# A minibinder on the surface of a bacterial hydrolase

The target is a hydrolase from Alphaproteobacteria. The surface covered by the binder spans several helices, a strand and an adjoining loop, and mixes nonpolar side chains with polar and charged ones.

Target sequence: MLLIFDCDGVLVDSEALACEIDAQILTGIGLPYSAQDIARKFVGVSFKDMVARLEAEHDCTLPADLGAQLDTALFAKFETDLKPIEGVREAILSLPWPRCVASSSTPDRIALSLRITGLLDLFDHVFSATQVARGKPAPDLFLHAAEQMSANPQDCVVIEDSAAGVQGALAAGMRVIGFVGGAHCGPEHAEKLRQAGARIIIERMADLKSAVQGMVRP

Starting sequence of the 70-residue minibinder: MTIEEKQADFLARLMSAKSLAEAKRLVRDFARENYGLDLSAELARMKTKNDVQRLYVRTVRAENERRAAQ

Structure prediction before any mutation:
């Protein structure tokens, strides 16, 4: 058995901070979105598509360097405010199986996130979507992780907080546990993961061990 | 920079290495400079960049445990 963890929203409580930074920067350039508006409207939307929607809706042209502004502000916010997902270190340490990270984020963001939250030492391996041809919801990242960890996909369990991640895990032939305990997860988040194909969803990392054990064949 | 900051910055560099040979050189030098360890024999057996990354992370974990036990 191999456990494959997403990073953002599963190991580190980063997604709510990302929504706050998006809202702050957009408000500062005259588009007064709340963090709640961002979470509702743009979760799961690529940066390019978000820009296109904003430009169409407001009949404007956004700064060419908006992406760089958002990243700079987010990393500074991480240094001060990023926290591990509640109970995640204890939950991981209670599990006897090998584990790795598979994240859509860049190596710099992953390494920063794991350092700040004190989780870097828990994982034998860290994988970034920048290392594969196609990111989530394509299976490429998860298949790459399994290959590098010498695990069959059928022996892998993915822990994911996003519809794209759930879809990628299932496309890889893996089992998936949906996690909805991140600060960005509203009351409808569990249903979004079910619609993506997650059959097991947990709200707290304290429930992770039981959920994984329920997937081990007797 | 603290050793923890060095470890994280180095992980990002290692993940971005473009070849197995570059990854091996990076890890060999980091281990020698920061831990006084010679990983040449271990690195010679590594066949992929991901093997090298695994060796790095396990070395960091072992060193951190050794320091915590002292």
């Amino acid at each position: 058995m191999l456990l494959i963890f997403d990073c953002d929203g599963v190991l580190v409580d980063s997604e709510a901070l990302a929504c706050e930074i998006d809202a702050q920067i957009l408000t500062g350039i005259g588009l007064p979105y709340s963090a709640q508006d961002i979470a509702r409207k743009f979760v799961g939307v690529s940066f390019k598509d978000m820009v296109a929607r904003l430009e169409a809706e407001h009949d404007c042209t956004l700064p060419a360097d908006l992406g760089a502004q958002l990243d700079t502000a987010l990393f500074a916010k991480f240094e001060t405010d990023l926290k591990p997902i509640e109970g995640v270190r204890e939950a991981i340490l209670s599990l006897p199986w090998p584990r790795c990270v598979a994240s859509s984020s860049t190596p710099d963001r992953i390494a920063l996130s794991l350092r700040i939250t004190g989780l870097l030492d828990l994982f034998d391996h860290v994988f970034s979507a920048t290392q594969v041809a196609r990111g989530k919801p394509a299976p490429d990242l998860f298949l790459h992780a399994a290959e590098q960890m010498s695990a069959n996909p059928q022996d892998c369990v993915v822990i994911e907080d996003s519809a794209a991640g759930v879809q990628g895990a299932l496309a890889a032939g893996m089992r998936v546990i949906g996690f909805v305990g991140g600060a960005h997860c509203g009351p409808e988040h569990a249903e979004k993961l079910r619609q993506a194909g997650a059959r097991i969803i947990i709200e707290r990392m304290a429930d992770l061990k039981s959920a994984v054990q329920g997937m081990v064949r007797p | 920079m603290t050793i923890e900051e060095k470890q994280a910055d180095f992980l990002a560099r290692l993940m971005s290495a473009k070849s197995l040979a570059e990854a091996k050189r990076l890890v060999r030098d980091f281990a020698r400079e920061n831990y006084g360890l010679d990983l040449s024999a271990e690195l010679a057996r590594m066949k992929t960049k991901n093997d090298v990354q695994r060796l790095y992370v396990r070395t960091v974990r072992a060193e951190n445990e050794r320091r915590a036990a002292q």

All structures and binding effects described here are computed predictions, not measurements. Each round makes one change to the binder and compares the result with the current lead, the best design so far.

## Helix 4 and the target's strand

Round 1. Is Q53L a gain, a loss or neutral for binding?

Prediction: A loss. Position 53 lies in binder helix 4, where leucine replaces a hydrogen-bonding amide with a nonpolar group. Neither this variant nor the starting design can be placed reliably on the target, so contacts cannot explain the difference. The starting design remains the current lead.

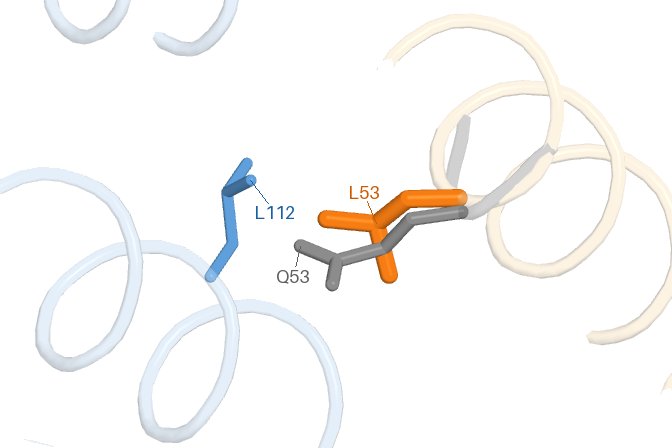
Q53L near target L112, with the old binder laid onto the new pose, the old side chain in gray, the new one in orange and the target in blue. The close-ups each come from a single predicted structure, whose polar contacts are dashed; the text goes by what most predictions agree on, which may be fewer bonds.

Round 2. Which label fits N50A: beneficial, detrimental or neutral?

Prediction: Beneficial. With N50 in helix 4, the binder has no well-defined placement. With A50, it makes a backbone hydrogen bond to target H125 and rests against target Q148. The smaller side chain may let the backbone approach the strand, and alanine also favors a helix more than asparagine does. N50A is carried forward in the current lead.

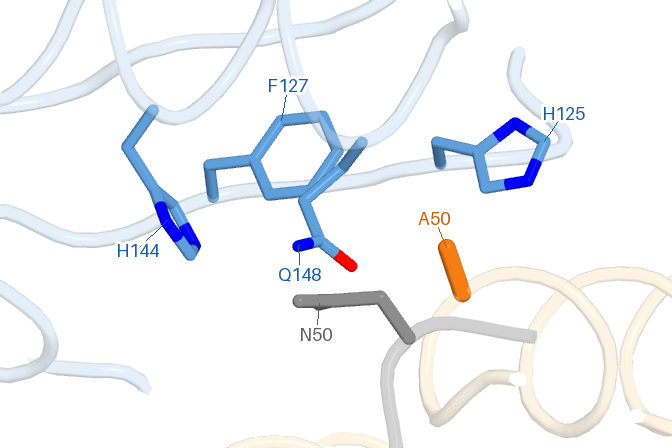
N50A with target H125, F127, H144 and Q148.

## The face of helix 1

Round 3. For binding to the target, is L11I an upgrade or a downgrade?

Prediction: A large downgrade. L11, in binder helix 1, packs against target L120, whereas the I11 variant has no reliable placement. The two side chains are the same size, so shape probably matters: isoleucine branches closer to the backbone and may fit poorly here. L11 stays.

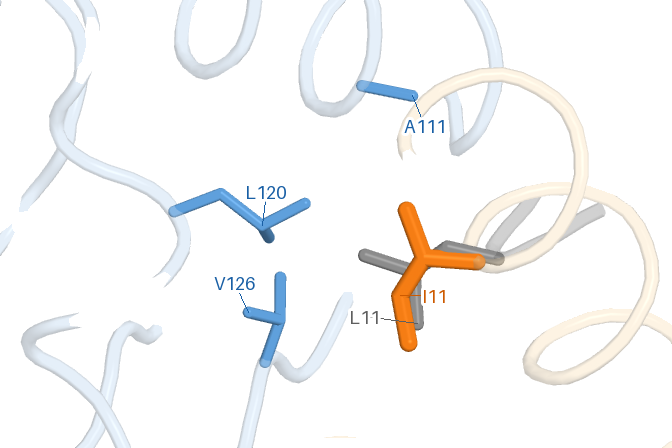
L11I with target A111, L120 and V126.

Round 4. Does A8D make this a weaker binder?

Prediction: Yes, much weaker. Binder A8, a turn away from L11, sits against A111 and R115 on a target helix. With aspartate, the binder's position becomes uncertain. Although an acid could in principle pair with target R115, this spot may be too tight for a charged group that needs water around it. A8 stays.

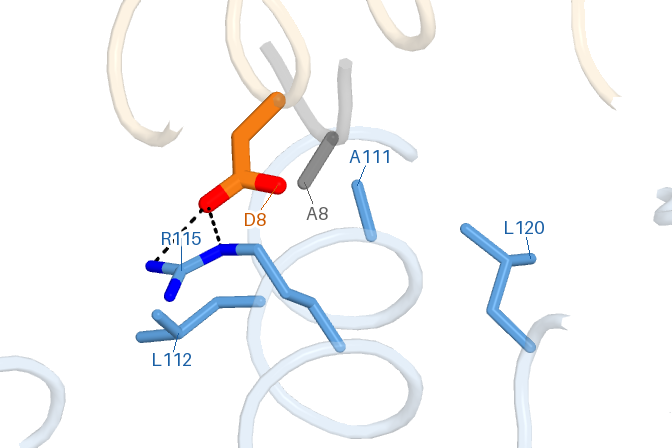
A8D with target A111, L112, R115 and L120.

Round 5. Does E5G count as a gain, a loss or neutral?

Prediction: Neutral. E5, early in binder helix 1, lies against target R115, while glycine only grazes it. Removing the whole side chain makes little difference, which suggests that this contact contributes little. The current lead keeps E5.

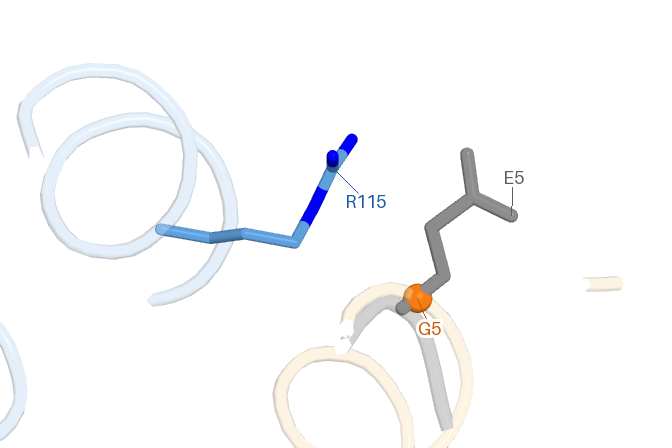
E5G with target R115.

Round 6. Is M15H beneficial, detrimental or neutral?

Prediction: Strongly detrimental. M15, toward the far end of binder helix 1, packs against target P107, V126 and F127 and makes a backbone hydrogen bond to target Q131. The histidine variant cannot be placed with confidence. A rigid, polar ring is probably a poor match for this nonpolar patch, and the change is dropped.

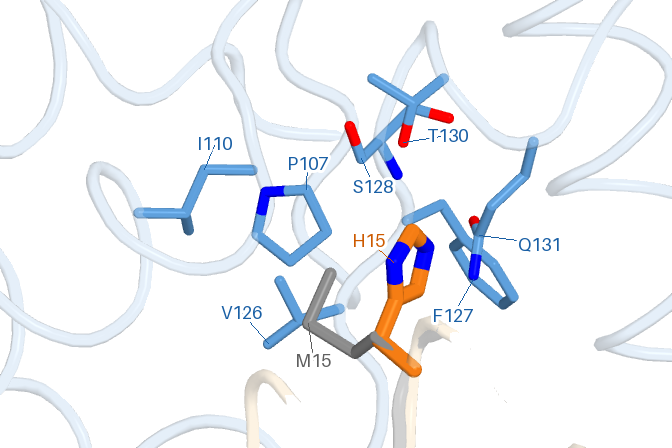
M15H laid onto the earlier design's pose, with target residues including P107, V126, F127 and Q131.

Round 7. Is A8W an upgrade or a downgrade for binding?

Prediction: A large downgrade. Tryptophan puts a bulky double ring where binder A8 meets target A111 and R115, and no dependable binding arrangement emerges. Since both a charged residue and an aromatic one fare badly, the simplest inference is that there is little room beyond alanine's methyl group. A8 stays.

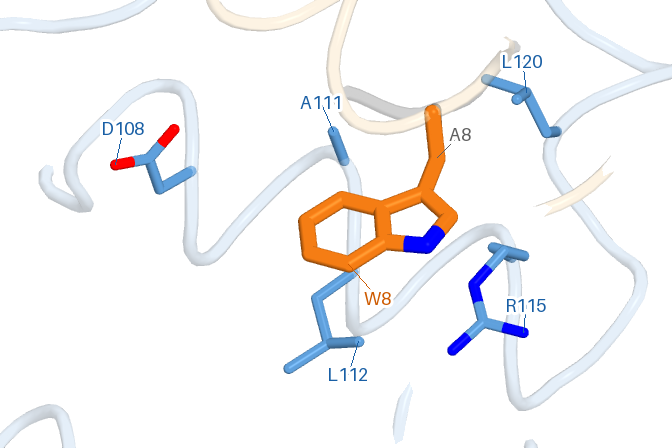
A8W with target D108, A111, L112, R115 and L120.

## The acidic patch and the nonpolar surfaces

Round 8. Does R61E weaken binding to the target?

Prediction: Yes, greatly. R61, in binder helix 4, forms a salt bridge with target D124 and a hydrogen bond to the backbone of target D121. The E61 variant has no clear placement. Glutamate cannot donate that hydrogen bond, and its negative charge is likely repelled by both aspartates. R61 stays.

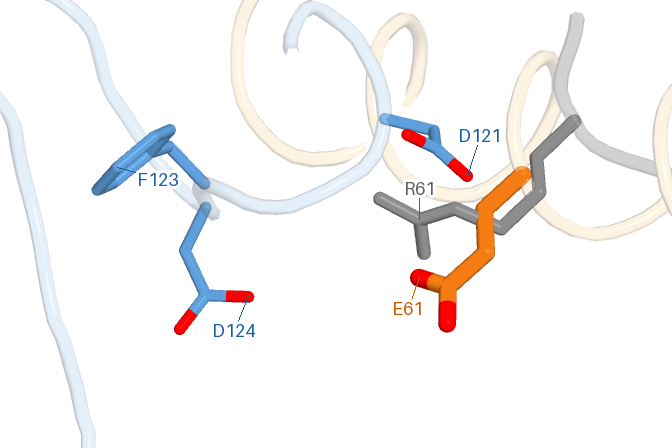
R61E with target D121, F123 and D124.

Round 9. Would you label M15I a gain, a loss or neutral?

Prediction: A large gain. Binder I15 retains methionine's packing against target P107 and V126 and the backbone hydrogen bond to target Q131. It gives up target F127 and packs against Q131 instead. A compact nonpolar side chain plausibly suits this patch better than histidine does, but the modest shift in contacts does not explain so large an advantage over methionine. M15I joins N50A in the current lead.

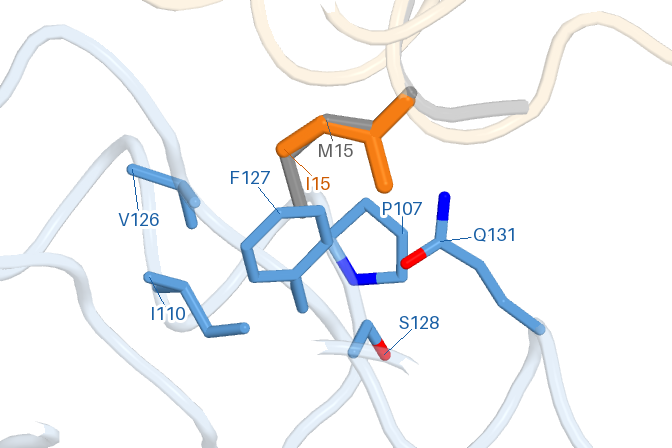
M15I with target P107, I110, V126, F127, S128 and Q131.

Round 10. Which describes R61Y: beneficial, detrimental or neutral?

Prediction: Strongly detrimental. Tyrosine rests against target D121 but loses arginine's hydrogen bond to that residue's backbone and its salt bridge with target D124. Elsewhere, binder R54 gains a salt bridge with target D124, binder L11 gains contact with target A111, and binder E5 loses its packing against target R115. The new contacts apparently do not compensate. Together with R61E, this suggests that the acidic patch favors a positive hydrogen-bond donor at position 61. R61 stays.

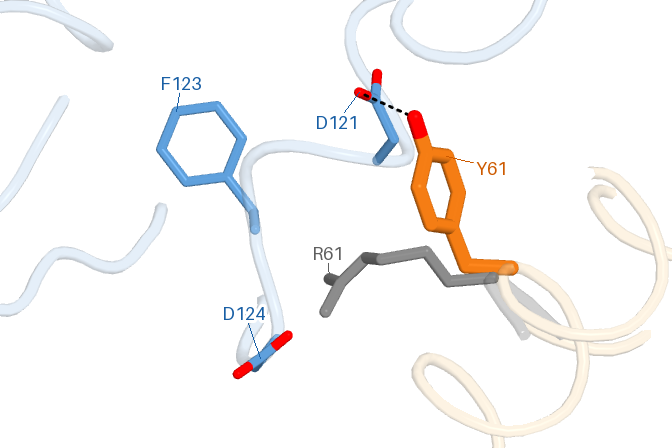
R61Y with target D121, F123 and D124.

Round 11. For binding, is V57M an upgrade or a downgrade?

Prediction: A large upgrade. V57, in binder helix 4, touches target D124. Methionine keeps that contact and also reaches target L120, the leucine that binder L11 meets from helix 1. Binder R61 adds packing against target D121 as well. The longer, flexible side chain probably fills nonpolar space that valine cannot reach. V57M is carried forward with N50A and M15I.

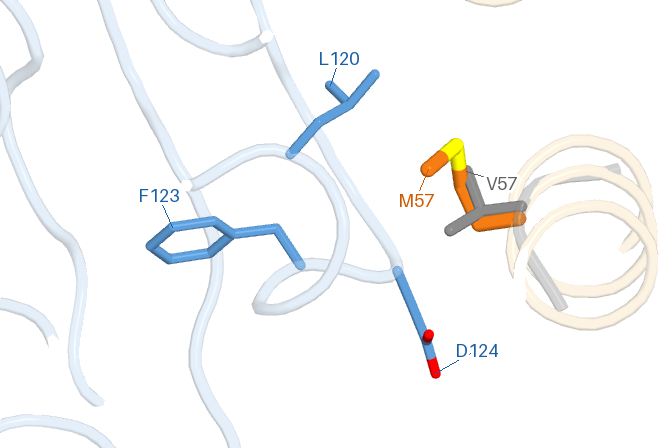
V57M with target L120, F123 and D124.

Round 12. Does I15M make the current lead a weaker binder?

Prediction: No, binding is about the same. Either side chain lies against target P107 and V126, and the backbone hydrogen bond to target Q131 persists. Methionine trades packing against Q131 for target F127 and S128.

The same two residues differ greatly in round 9, when the binder still has V57. With M57 present, the interface may depend less on the exact fit at position 15, though the contacts do not establish this. The current lead keeps I15.

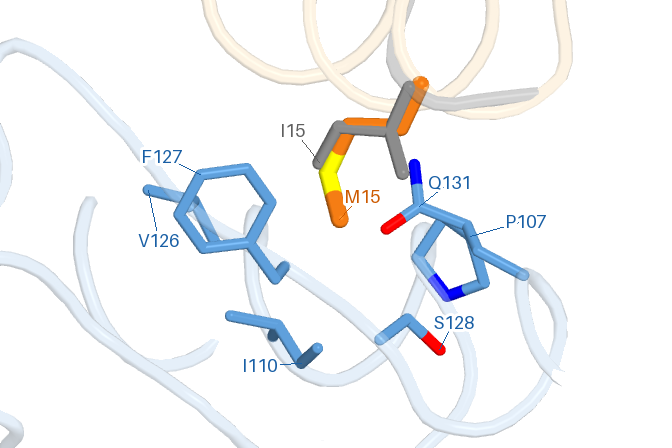
I15M with target P107, I110, V126, F127, S128 and Q131.

## Across the interface, from rim to center

Round 13. Is E4Y a gain, a loss or neutral for binding?

Prediction: Neutral. Near the start of binder helix 1, glutamate and tyrosine alike only brush target R115. Position 4 seems too peripheral for either the charge or the ring to matter much. E4 stays.

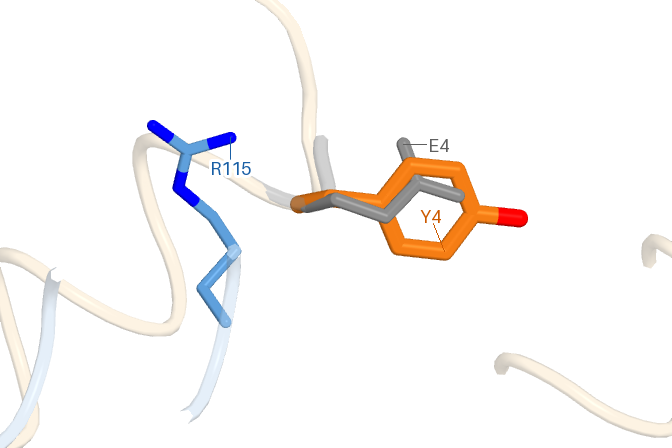
E4Y with target R115.

Round 14. Would you call Q53N beneficial, detrimental or neutral?

Prediction: Detrimental. Binder Q53 lies against target H125 and hydrogen-bonds to the backbone of target V126. Asparagine keeps the H125 contact but loses the hydrogen bond. The salt bridge between binder R58 and target D124 also disappears, while binder E4 gains packing against target R115.

Asparagine carries the same amide on a side chain one carbon shorter, so it probably cannot reach the strand's backbone. Leucine in round 1 has no amide at all, which fits this reading, although that comparison lacks reliable structures. Q53 stays.

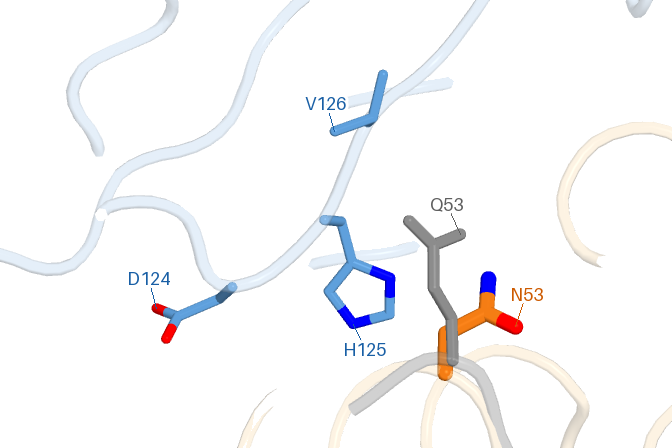
Q53N with target D124, H125 and V126.

Round 15. Is L11W an upgrade or a downgrade for binding?

Prediction: A large downgrade. Binder L11 nestles against target L120, while the tryptophan variant has no trustworthy placement. The large ring may crowd the interface. Taken with L11I, this suggests that being nonpolar is not enough here, and that size and shape both count. L11 stays.

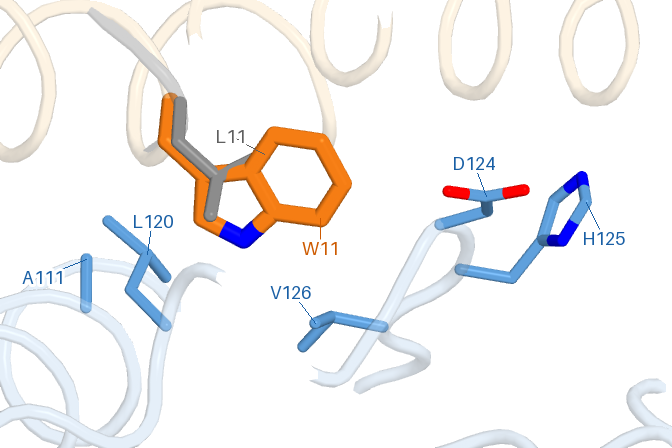
L11W laid onto the earlier design's pose, with target A111, L120, D124, H125 and V126.

## The whole interface

The best design overall carries N50A, M15I and V57M. It is predicted to bind far better than the starting design, and its interface is modelled with confidence.

Final sequence: MTIEEKQADFLARLISAKSLAEAKRLVRDFARENYGLDLSAELARMKTKADVQRLYMRTVRAENERRAAQ

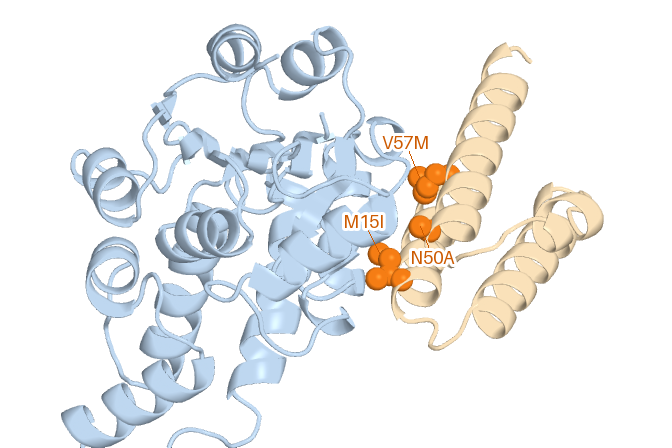
The final complex, with the target in pale blue, the binder in pale orange and the side chains changed by N50A, M15I and V57M as orange spheres.

On binder helix 1, the predictions favor a closely fitted nonpolar face. That means a small alanine at position 8 against target A111 and R115, leucine at 11 against target L120, and isoleucine at 15 against target P107 and V126. Methionine serves about as well at 15 once binder M57 is present. Positions 4 and 5, at the rim, each tolerate the one change tried.

On binder helix 4, they favor alanine at 50 beside the target's strand, glutamine at 53 to reach the backbone of target V126, a long nonpolar methionine at 57 to reach target L120, and arginine at 61 to engage target D121 and D124. Binder A12, R54 and R58 also contact the target in the final model, but no round tests them directly.

The predictions argue against charge or bulk at binder position 8, branching near the backbone or a large ring at 11, a polar ring at 15, a shorter or nonpolar side chain at 53, and loss of the positive charge at 61.